An arginine stood at the edge of the binding site, where a hydrophobic face formed by two helices met a loop. It belonged to the target, a CBS domain-containing protein from Alphaproteobacteria.

Target sequence: MTDTIAEIAKTDALTVTPEMPIRRAVALLVESKAAAAPVVDEGGALCGILTQKDCFNPALQASYYQEWKGTVADYMSRNVISLPASADLVAAAEAFIAHPHRVFPVTDGNRLVGLLRRSDVLSALVRLSG

Starting minibinder, 76 residues: SEEEEAEKRIKLIKLMLELAKKNFDEDMPKEEIIYIFEELEKMIKRISKGRKEVRKFLKKELKLLKEEYYEMLEEQ

In silico complex, binder last:
């Protein structure tokens, strides 16, 4: 078995920057139907993750004040659970079982290399069992 | 070794059962979930007779998981 999570992680997933206005980031999440977007700086380093749950407060503030304020950095989760690109499928499955998350950023050092989905890990495990 | 491969297969079955349950409310199409149940059933049936109690346990777990899923579908 040679299946690392790097082989199944999505490399074209939505990402956002810490400086991006929060209104734009919310719109991108909605348009792409993404549950979350990794937050990366200009060097590609993972800084955080922005979830649809994180978008609740800025959307509520915008509806009350009729104005969007702030950047992704103001609302993102900074304590990001990520998986190293070298991890195998079993480690990834155990991480998804241990946490309520649907996705994990995949990293090489501090650089984002992709986004791993819980459903893709399950599908990969089924293929390996055949 | 044969013992190591058997333990790995049992571990994979357990992981797949837990992940499948977490994915019931998610993006996976119904036919994909049903396919996963079929593959799990095949894997459990291949557990050797020397591990009969483990096979019985996992077979029961799969049955309960399938019942939970089909009940969820009926409520829609």
């Amino acid at each position: 078995m040679t299946d690392t999570i790097a082989e199944i992680a999505k490399t074209d997933a939505l990402t956002v920057t810490p400086e991006m206005p929060i209104r734009r980031a919310v719109a991108l999440l909605v348009e792409s139907k993404a549950a979350a977007a990794p937050v990366v700086d200009e060097g590609g380093a993972l800084c955080g993750i922005l979830t649809q749950k994180d978008c609740f407060n800025p959307a509520l503030q915008a509806s009350y004040y009729q104005e969007w304020k702030g950047t992704v950095a103001d609302y993102m989760s900074r304590n990001v659970i990520s998986l190293p690109a070298s991890a195998d499928l079993v480690a990834a499955a155990e991480a998804f079982i241990a946490h309520p998350h649907r996705v994990f950023p995949v990293t090489d050092g501090n650089r984002l290399v992709g986004l791993l989905r819980r459903s893709d890990v399950l599908s990969a495990l089924v293929r390996l069992s055949g | 070794s044969e013992e190591e491969e058997a333990e790995k297969r049992i571990k994979l079955i357990k992981l797949m059962l837990e992940l499948a349950k977490k994915n019931f409310d998610e993006d996976m199409p119904k036919e994909e979930i049903i396919y996963i149940f079929e593959e799990l059933e095949k894997m459990i049936k291949r557990i050797s007779k020397g591990r009969k109690e483990v096979r019985k346990f996992l077979k029961k777990e799969l049955k309960l998981l399938k019942e939970e899923y089909y009940e969820m579908l009926e409520e829609q």

That arginine was Arg118. The binder's first helix ran past it, across target Val90, Ile97 and Leu122. The following loop approached target Arg102, and the second helix covered target Val126. Below, residues numbered 90 or higher are the target's, and all others are the binder's.

Every structure and outcome here came from computational prediction, and none was measured. Each design was built on and compared with the baseline, the best sequence up to that point.

## Design 1: positions 11 and 15

Lysine 11 was changed to glutamate and leucine 15 to phenylalanine. In the first helix, Lys11 had formed a salt bridge with target Glu94, and Leu15 had rested against Val90. Predicted affinity fell sharply, and the binder could not be placed reliably. Charge repulsion from Glu94 or crowding by the ring may have contributed.

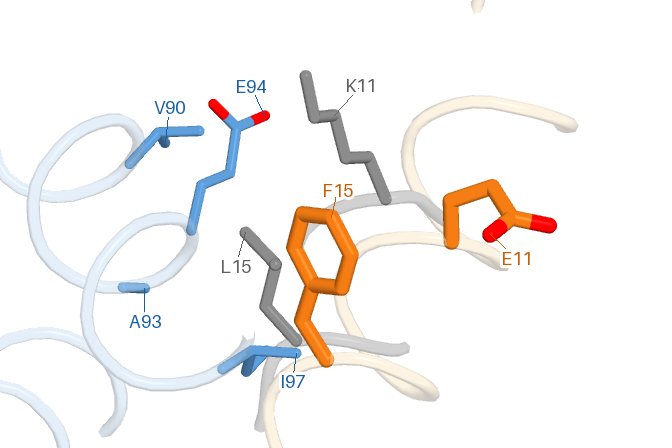
Leucine 15 to phenylalanine and lysine 11 to glutamate, with old side chains gray, new ones orange, and target Val90, Ala93, Glu94 and Ile97 blue. Only one of the repeated predictions is pictured each time, with dashes for its possible hydrogen bonds; some don't hold up in repeat predictions, and the text doesn't count them.

## Design 2: positions 15 and 32

This design took leucine 15 to glutamine, beside target Val90, and glutamate 32 to isoleucine, where the second helix had hydrogen-bonded to Ser123. The pair was predicted to diminish binding greatly. No dependable complex emerged. Either polarity swap could have hurt, since glutamine suits a hydrophobic patch poorly and isoleucine's side chain cannot hydrogen-bond.

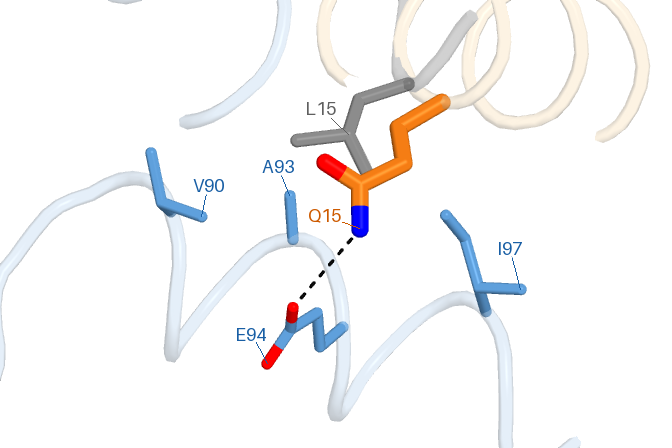
Leucine 15 to glutamine, with target Val90, Ala93, Glu94 and Ile97.

## Design 3: positions 15 and 20

Leucine 15 to phenylalanine was paired with alanine 20 to leucine. Leu15 had contacted target Val90, while Ala20 had only grazed Leu122. Predicted affinity fell. Phe15 spread over Val90, Ala93, Glu94 and Ile97, and Leu20 met Leu122, but binder Lys22 lost Phe96 and Asn23 lost Ser119 and Leu122. The added bulk may have unseated the far end of the helix.

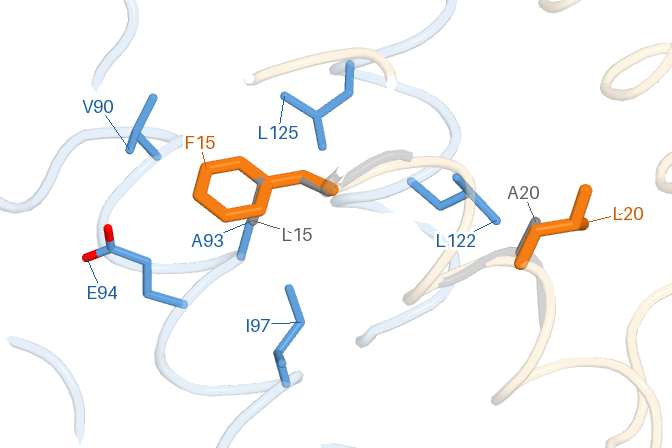
Leucine 15 to phenylalanine and alanine 20 to leucine, with target Val90, Ile97 and Leu122.

## Design 4: positions 15 and 16

The substitutions were leucine 15 to lysine, next to target Val90, and methionine 16 to tyrosine, which replaced a side chain lying against Leu122, Leu125 and Val126. A large fall in predicted affinity followed, with no trustworthy binding geometry. This hydrophobic face plausibly tolerated the charge, the rigid ring or both poorly.

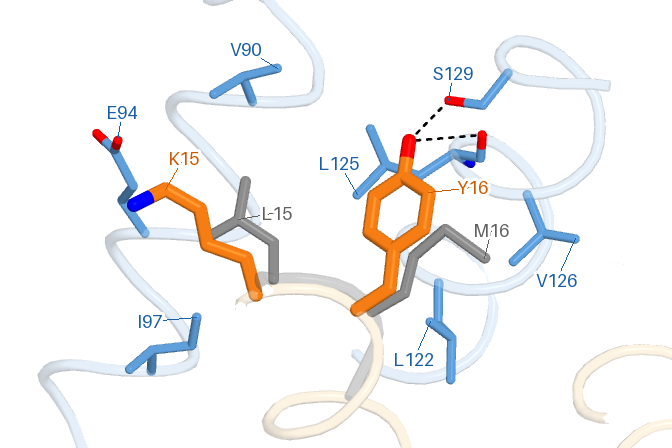
Methionine 16 to tyrosine and leucine 15 to lysine, with target Val90, Leu122, Leu125 and Val126.

## Design 5: positions 11 and 36

Lysine 11, the partner of target Glu94, went to methionine, and isoleucine 36, which had touched Leu122 and Val126, went to leucine. Predicted affinity fell steeply. Met11 made no lasting contact, Leu36 kept only Leu122, and binder Glu32 lost its bond to Ser123, although Lys22 gained one to the Ile97 backbone. These shifts did not clearly explain so large a loss.

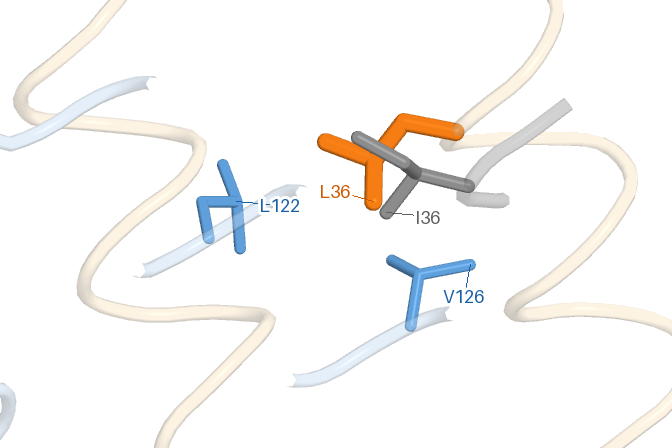
Isoleucine 36 to leucine, with target Leu122 and Val126.

## Design 6: positions 22 and 32

Lysine 22 to valine came with glutamate 32 to alanine. Lys22 had stretched along target Phe96, Ile97 and Arg118 and hydrogen-bonded to the His99 backbone; Glu32 had bonded to Ser123. Together they were predicted to diminish binding severely. Val22 retained only its packing and backbone bond with Arg118, Ala32 had no stable partner, and binder Asn23 lost Ser119. Valine probably lacked both the reach and the polar tip to replace lysine, though its effect was not isolated.

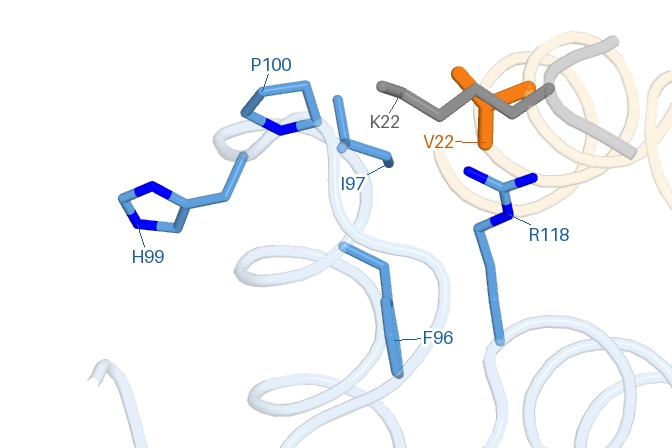
Lysine 22 to valine, with target Phe96, Ile97, His99 and Arg118.

## Design 7: positions 11 and 23

Lysine 11 was changed to arginine and asparagine 23 to threonine. Lys11 had paired with target Glu94, and Asn23 had lain against Arg118, Ser119 and Leu122. Predicted affinity rose, and both substitutions entered the baseline.

Arg11 held no steady contact, so the Glu94 salt bridge appeared dispensable. Thr23 touched Ser119 and Leu122. Binder Lys22 added hydrogen bonds to the Phe96 and Ile97 backbones, and Glu32 formed a salt bridge with Arg127, while Glu26 lost its bridge to Arg102. The compact threonine may have let Lys22 settle more snugly, but neither substitution was tested alone.

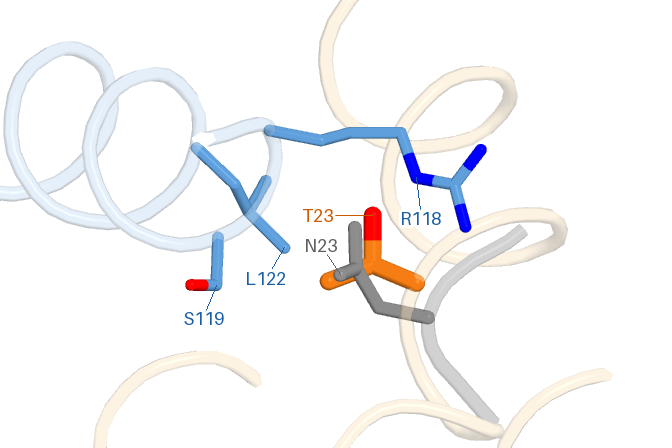
Asparagine 23 to threonine, with target Arg118, Ser119 and Leu122.

## Design 8: positions 22 and 39

This design combined lysine 22 to tyrosine with glutamate 39 to aspartate. Lys22 had bonded to the target backbone at Phe96, Ile97 and His99, and Glu39 had leaned on Val126. Predicted affinity fell far below the baseline. Tyr22 still met Ile97 and Arg118, and Asp39 kept Val126, but the bonds to the target backbone vanished, as did salt bridges from binder Asp25 and Glu32. Losing lysine's ammonium group, which can serve several carbonyls at once, was a likely cause.

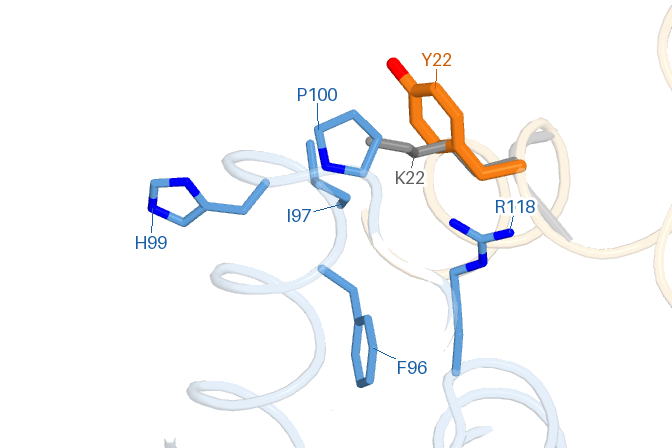
Lysine 22 to tyrosine, with target Phe96, Ile97, His99 and Arg118.

## Design 9: positions 26 and 36

Glutamate 26 went to aspartate and isoleucine 36 to alanine. From the binder's loop, Glu26 had touched target Arg102, formed a salt bridge with Arg118 and hydrogen-bonded to Ser119. Ile36 had contacted Leu122 and Val126. The pair was predicted to boost binding and was carried forward as the new baseline.

Asp26 formed salt bridges with both Arg102 and Arg118, while Ala36 only skimmed the target. Binder Thr23 traded Ser119 for Arg118, Met28 gained Leu122, and Asp25 exchanged its Arg102 salt bridge for a backbone hydrogen bond. The shorter acid may have fitted the arginines better, and alanine may have made room around Leu122; their shares could not be separated.

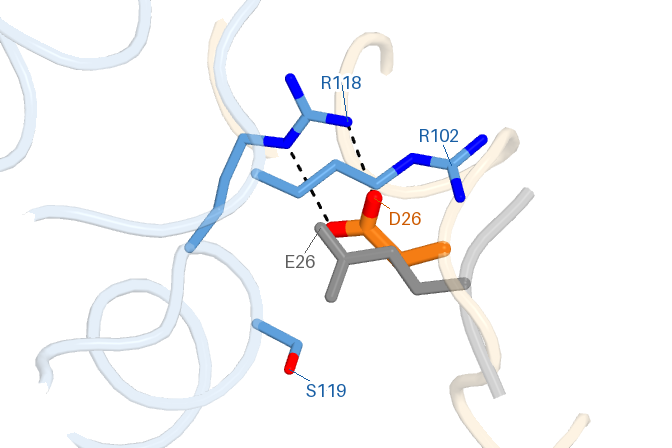
Glutamate 26 to aspartate, with target Arg102, Arg118 and Ser119.

## Design 10: positions 19 and 43

Leucine 19 to methionine accompanied methionine 43 to valine. Leu19 had nestled among target Ala93, Ile97, Arg118, Val121 and Leu122, and Met43 had touched Ser129. The fall in predicted affinity was large. Met19 gained Phe96 but lost Arg118, and Val43 kept Ser129. Branched leucine perhaps filled this central pocket better, although the contacts alone explained little.

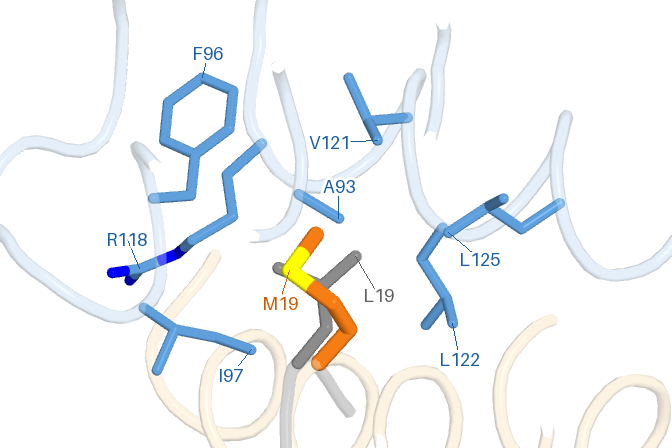
Leucine 19 to methionine, with target Ala93, Phe96, Ile97, Arg118, Val121 and Leu122.

## Design 11: positions 25 and 35

Aspartate 25, whose backbone had bonded to target Arg102, was changed to glutamate, and tyrosine 35, on Val126, to tryptophan. Predicted affinity held about level, and the baseline was kept. Glu25 lay against Arg102 and formed a salt bridge with Arg118, while Trp35 extended to Arg127. Such contacts at the rim may have been too exposed to add much.

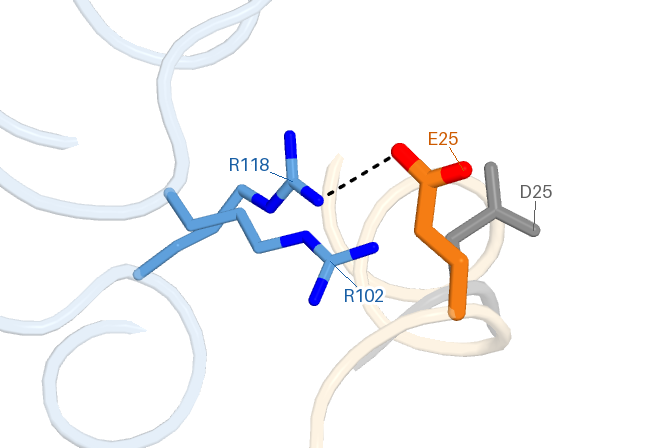
Aspartate 25 to glutamate, with target Arg102 and Arg118.

## Design 12: positions 12 and 39

The substitutions were leucine 12 to proline and glutamate 39 to alanine. Leu12 had brushed target Val90, Leu125 and Ser129, and Glu39 had rested on Val126. They were predicted to diminish binding. Pro12 had no consistent contact and Ala39 scarcely reached Val126, although binder Arg11 now paired with Glu94. Proline may have disturbed the first helix, and alanine may have left Val126 less covered.

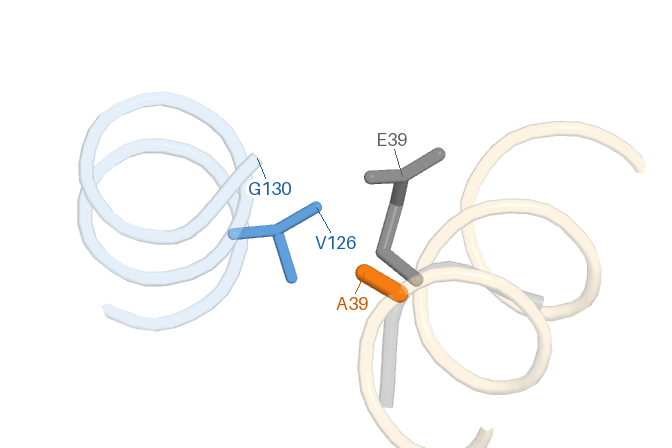
Glutamate 39 to alanine, with target Val126 and Gly130.

## Design 13: positions 18 and 39

Glutamate 18 went to leucine and glutamate 39 to glutamine. These acids had lain against target Ile97 and Val126, respectively. Predicted binding was essentially unchanged, so neither substitution was retained. Both replacements kept the same partners, suggesting that these positions contributed packing more than charge.

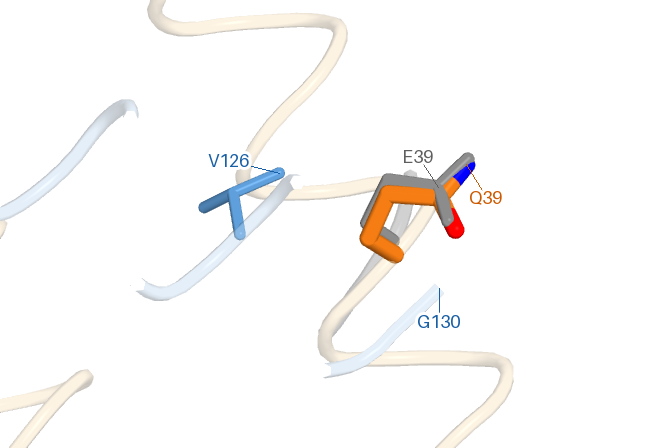
Glutamate 39 to glutamine, with target Val126 and Gly130.

## Design 14: positions 22 and 35

Lysine 22 to asparagine was combined with tyrosine 35 to tryptophan. Lys22 had bonded to the backbones of target Phe96, Ile97 and His99, and Tyr35 had covered Val126. Predicted affinity fell. Asn22 contacted only Arg118, and binder Leu15 lost Ile97, while Trp35 spanned Ser123, Val126 and Arg127. Because Trp35 had been tolerated in design 11, asparagine's short reach was the likelier cause.

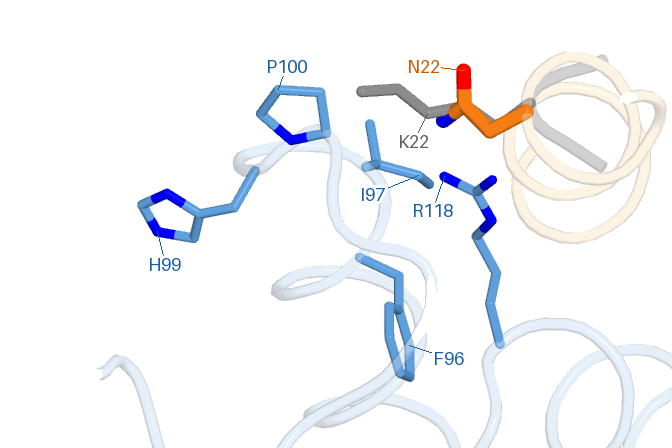
Lysine 22 to asparagine, with target Phe96, Ile97, His99 and Arg118.

## Design 15: positions 15 and 22

Leucine 15 was changed to histidine and lysine 22 to threonine. Leu15 had sat among target Val90, Ala93, Glu94 and Ile97, and Lys22 had run beside Arg118 to the backbone around His99. Predicted affinity fell heavily, and the model gave no reliable placement. The pair probably weakened both a hydrophobic anchor and a polar one on the same helix.

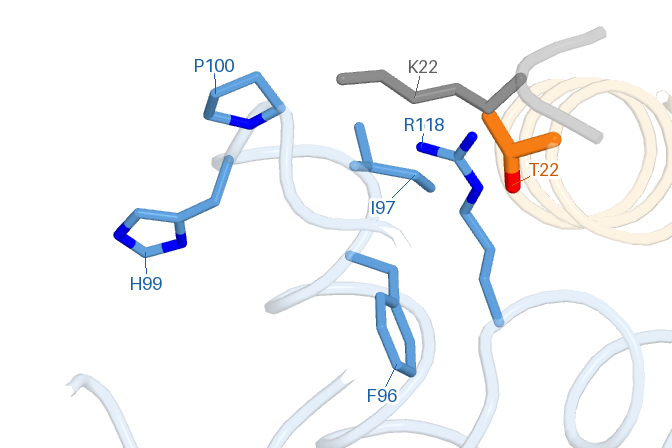
Lysine 22 to threonine, overlaid on the earlier design's pose, with target Phe96, Ile97, His99 and Arg118.

## Design 16: positions 22 and 26

This design took lysine 22 to methionine and aspartate 26 to glutamine. Lys22 had donated hydrogen bonds to the target backbone, and Asp26 had bridged Arg102 and Arg118. The combination was predicted to diminish binding greatly. Met22 fitted against Phe96, Ile97, Pro100 and Arg118 without replacing those bonds, and Gln26 only grazed Arg102. Hydrophobic contact apparently could not make up for the polar interactions lost at the two positions.

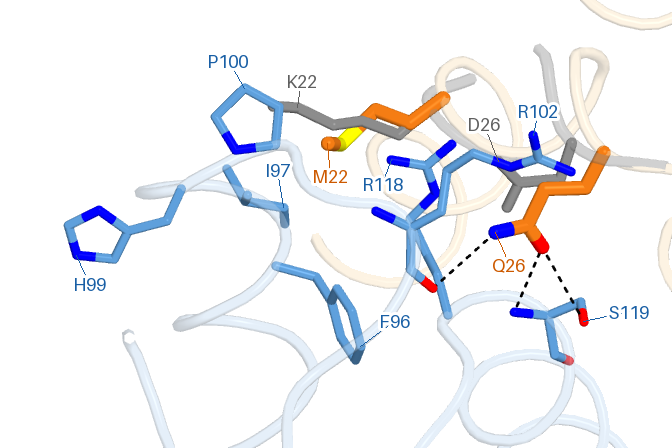
Lysine 22 to methionine and aspartate 26 to glutamine, with target Phe96, Ile97, Pro100, Arg102 and Arg118.

## Design 17: positions 25 and 46

Aspartate 25 to asparagine came with arginine 46 to lysine. Asp25 had bonded through its backbone to target Arg102, and Arg46 had hardly reached Ser129. Little changed in predicted affinity, and the baseline stood. Asn25 preserved the bond, which presumably needed no side-chain charge, and Lys46 made no persistent contact.

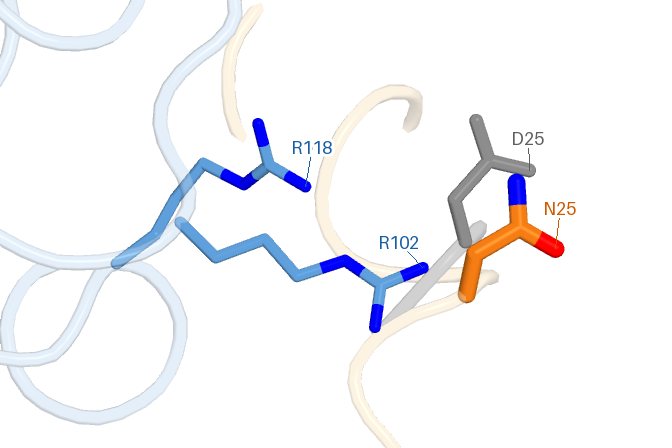
Aspartate 25 to asparagine, with target Arg102 and Arg118.

## Design 18: positions 23 and 28

Threonine 23 went to methionine and methionine 28 to leucine. Both had touched target Leu122, with Thr23 also on Arg118 and Met28 on Ser119. Predicted affinity fell by a wide margin. Met23 contacted Ser119 and Leu122, and Leu28 kept only Ser119. Binder Met16 gained Leu122, but Ala20 lost it and Tyr35 lost Val126. A long side chain at 23 or a branched one at 28 may have upset the fit around Leu122.

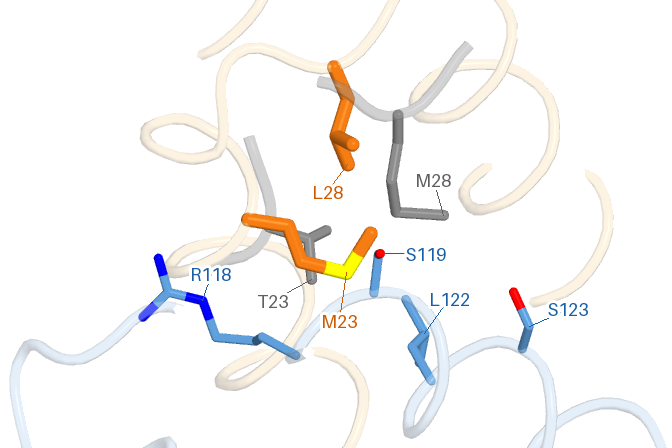
Threonine 23 to methionine and methionine 28 to leucine, with target Arg118, Ser119, Leu122 and Ser123.

## Design 19: positions 36 and 39

Alanine 36 was changed to arginine and glutamate 39 to methionine. Ala36 had lightly touched target Leu122 and Val126, and Glu39 had rested on Val126. These substitutions were predicted to diminish binding sharply. Arg36 met Leu122 and hydrogen-bonded to Ser123 and the Ser119 backbone, and Met39 kept Val126. However, binder Ala20 and Met28 lost Leu122, and Tyr35 lost Val126, suggesting that arginine displaced its neighbours from the target.

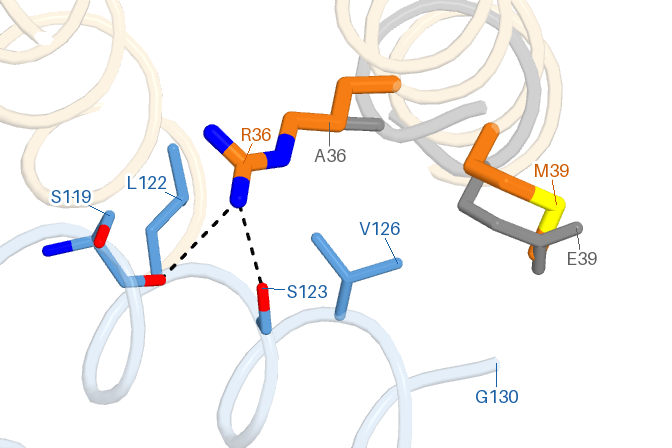
Alanine 36 to arginine and glutamate 39 to methionine, with target Ser119, Leu122, Ser123 and Val126.

## The resulting binder

Design 9 was the best overall, with predicted affinity far above that of the start and a confidently modelled interface. It carried lysine 11 to arginine, asparagine 23 to threonine, glutamate 26 to aspartate and isoleucine 36 to alanine.

Final sequence: SEEEEAEKRIRLIKLMLELAKKTFDDDMPKEEIIYAFEELEKMIKRISKGRKEVRKFLKKELKLLKEEYYEMLEEQ

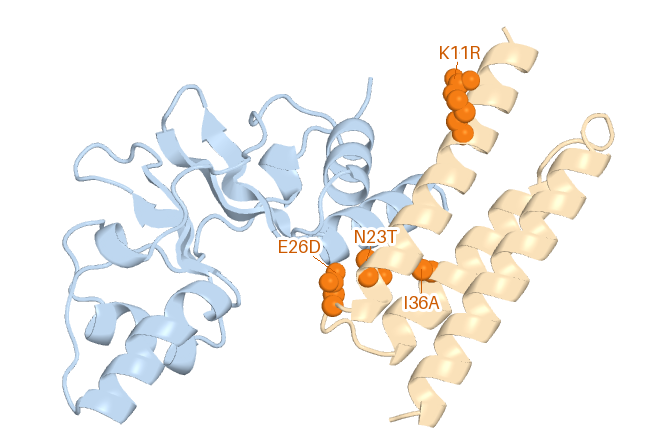
The whole final complex, with the target pale blue, the binder pale orange and side chains that differ from the start as orange spheres.

## What the predictions favored

Since substitutions came in pairs, preferences at single positions remained inferences. The predictions favored a first helix presenting aliphatic side chains: Leu15 between target Val90 and Ile97, Leu19 in the central pocket, and flexible Met16 against Leu125 and Val126. Beside these, they favored lysine at 22, long enough to pass Arg118 and hydrogen-bond to the backbones of Phe96, Ile97 and His99, and a short acid at 26 to engage Arg102 and Arg118.

Around target Leu122, the preferred arrangement was compact residues at 20, 23 and 36 with methionine at 28. Val126 was covered by an aromatic residue at 35 and glutamate or glutamine at 39. Positions 18, 25 and 46 tolerated the replacements tried.

The predictions argued against replacing Lys22, putting polar or aromatic residues at 15, introducing proline into the first helix, and adding bulk near Leu122, even when the larger side chain made new contacts of its own.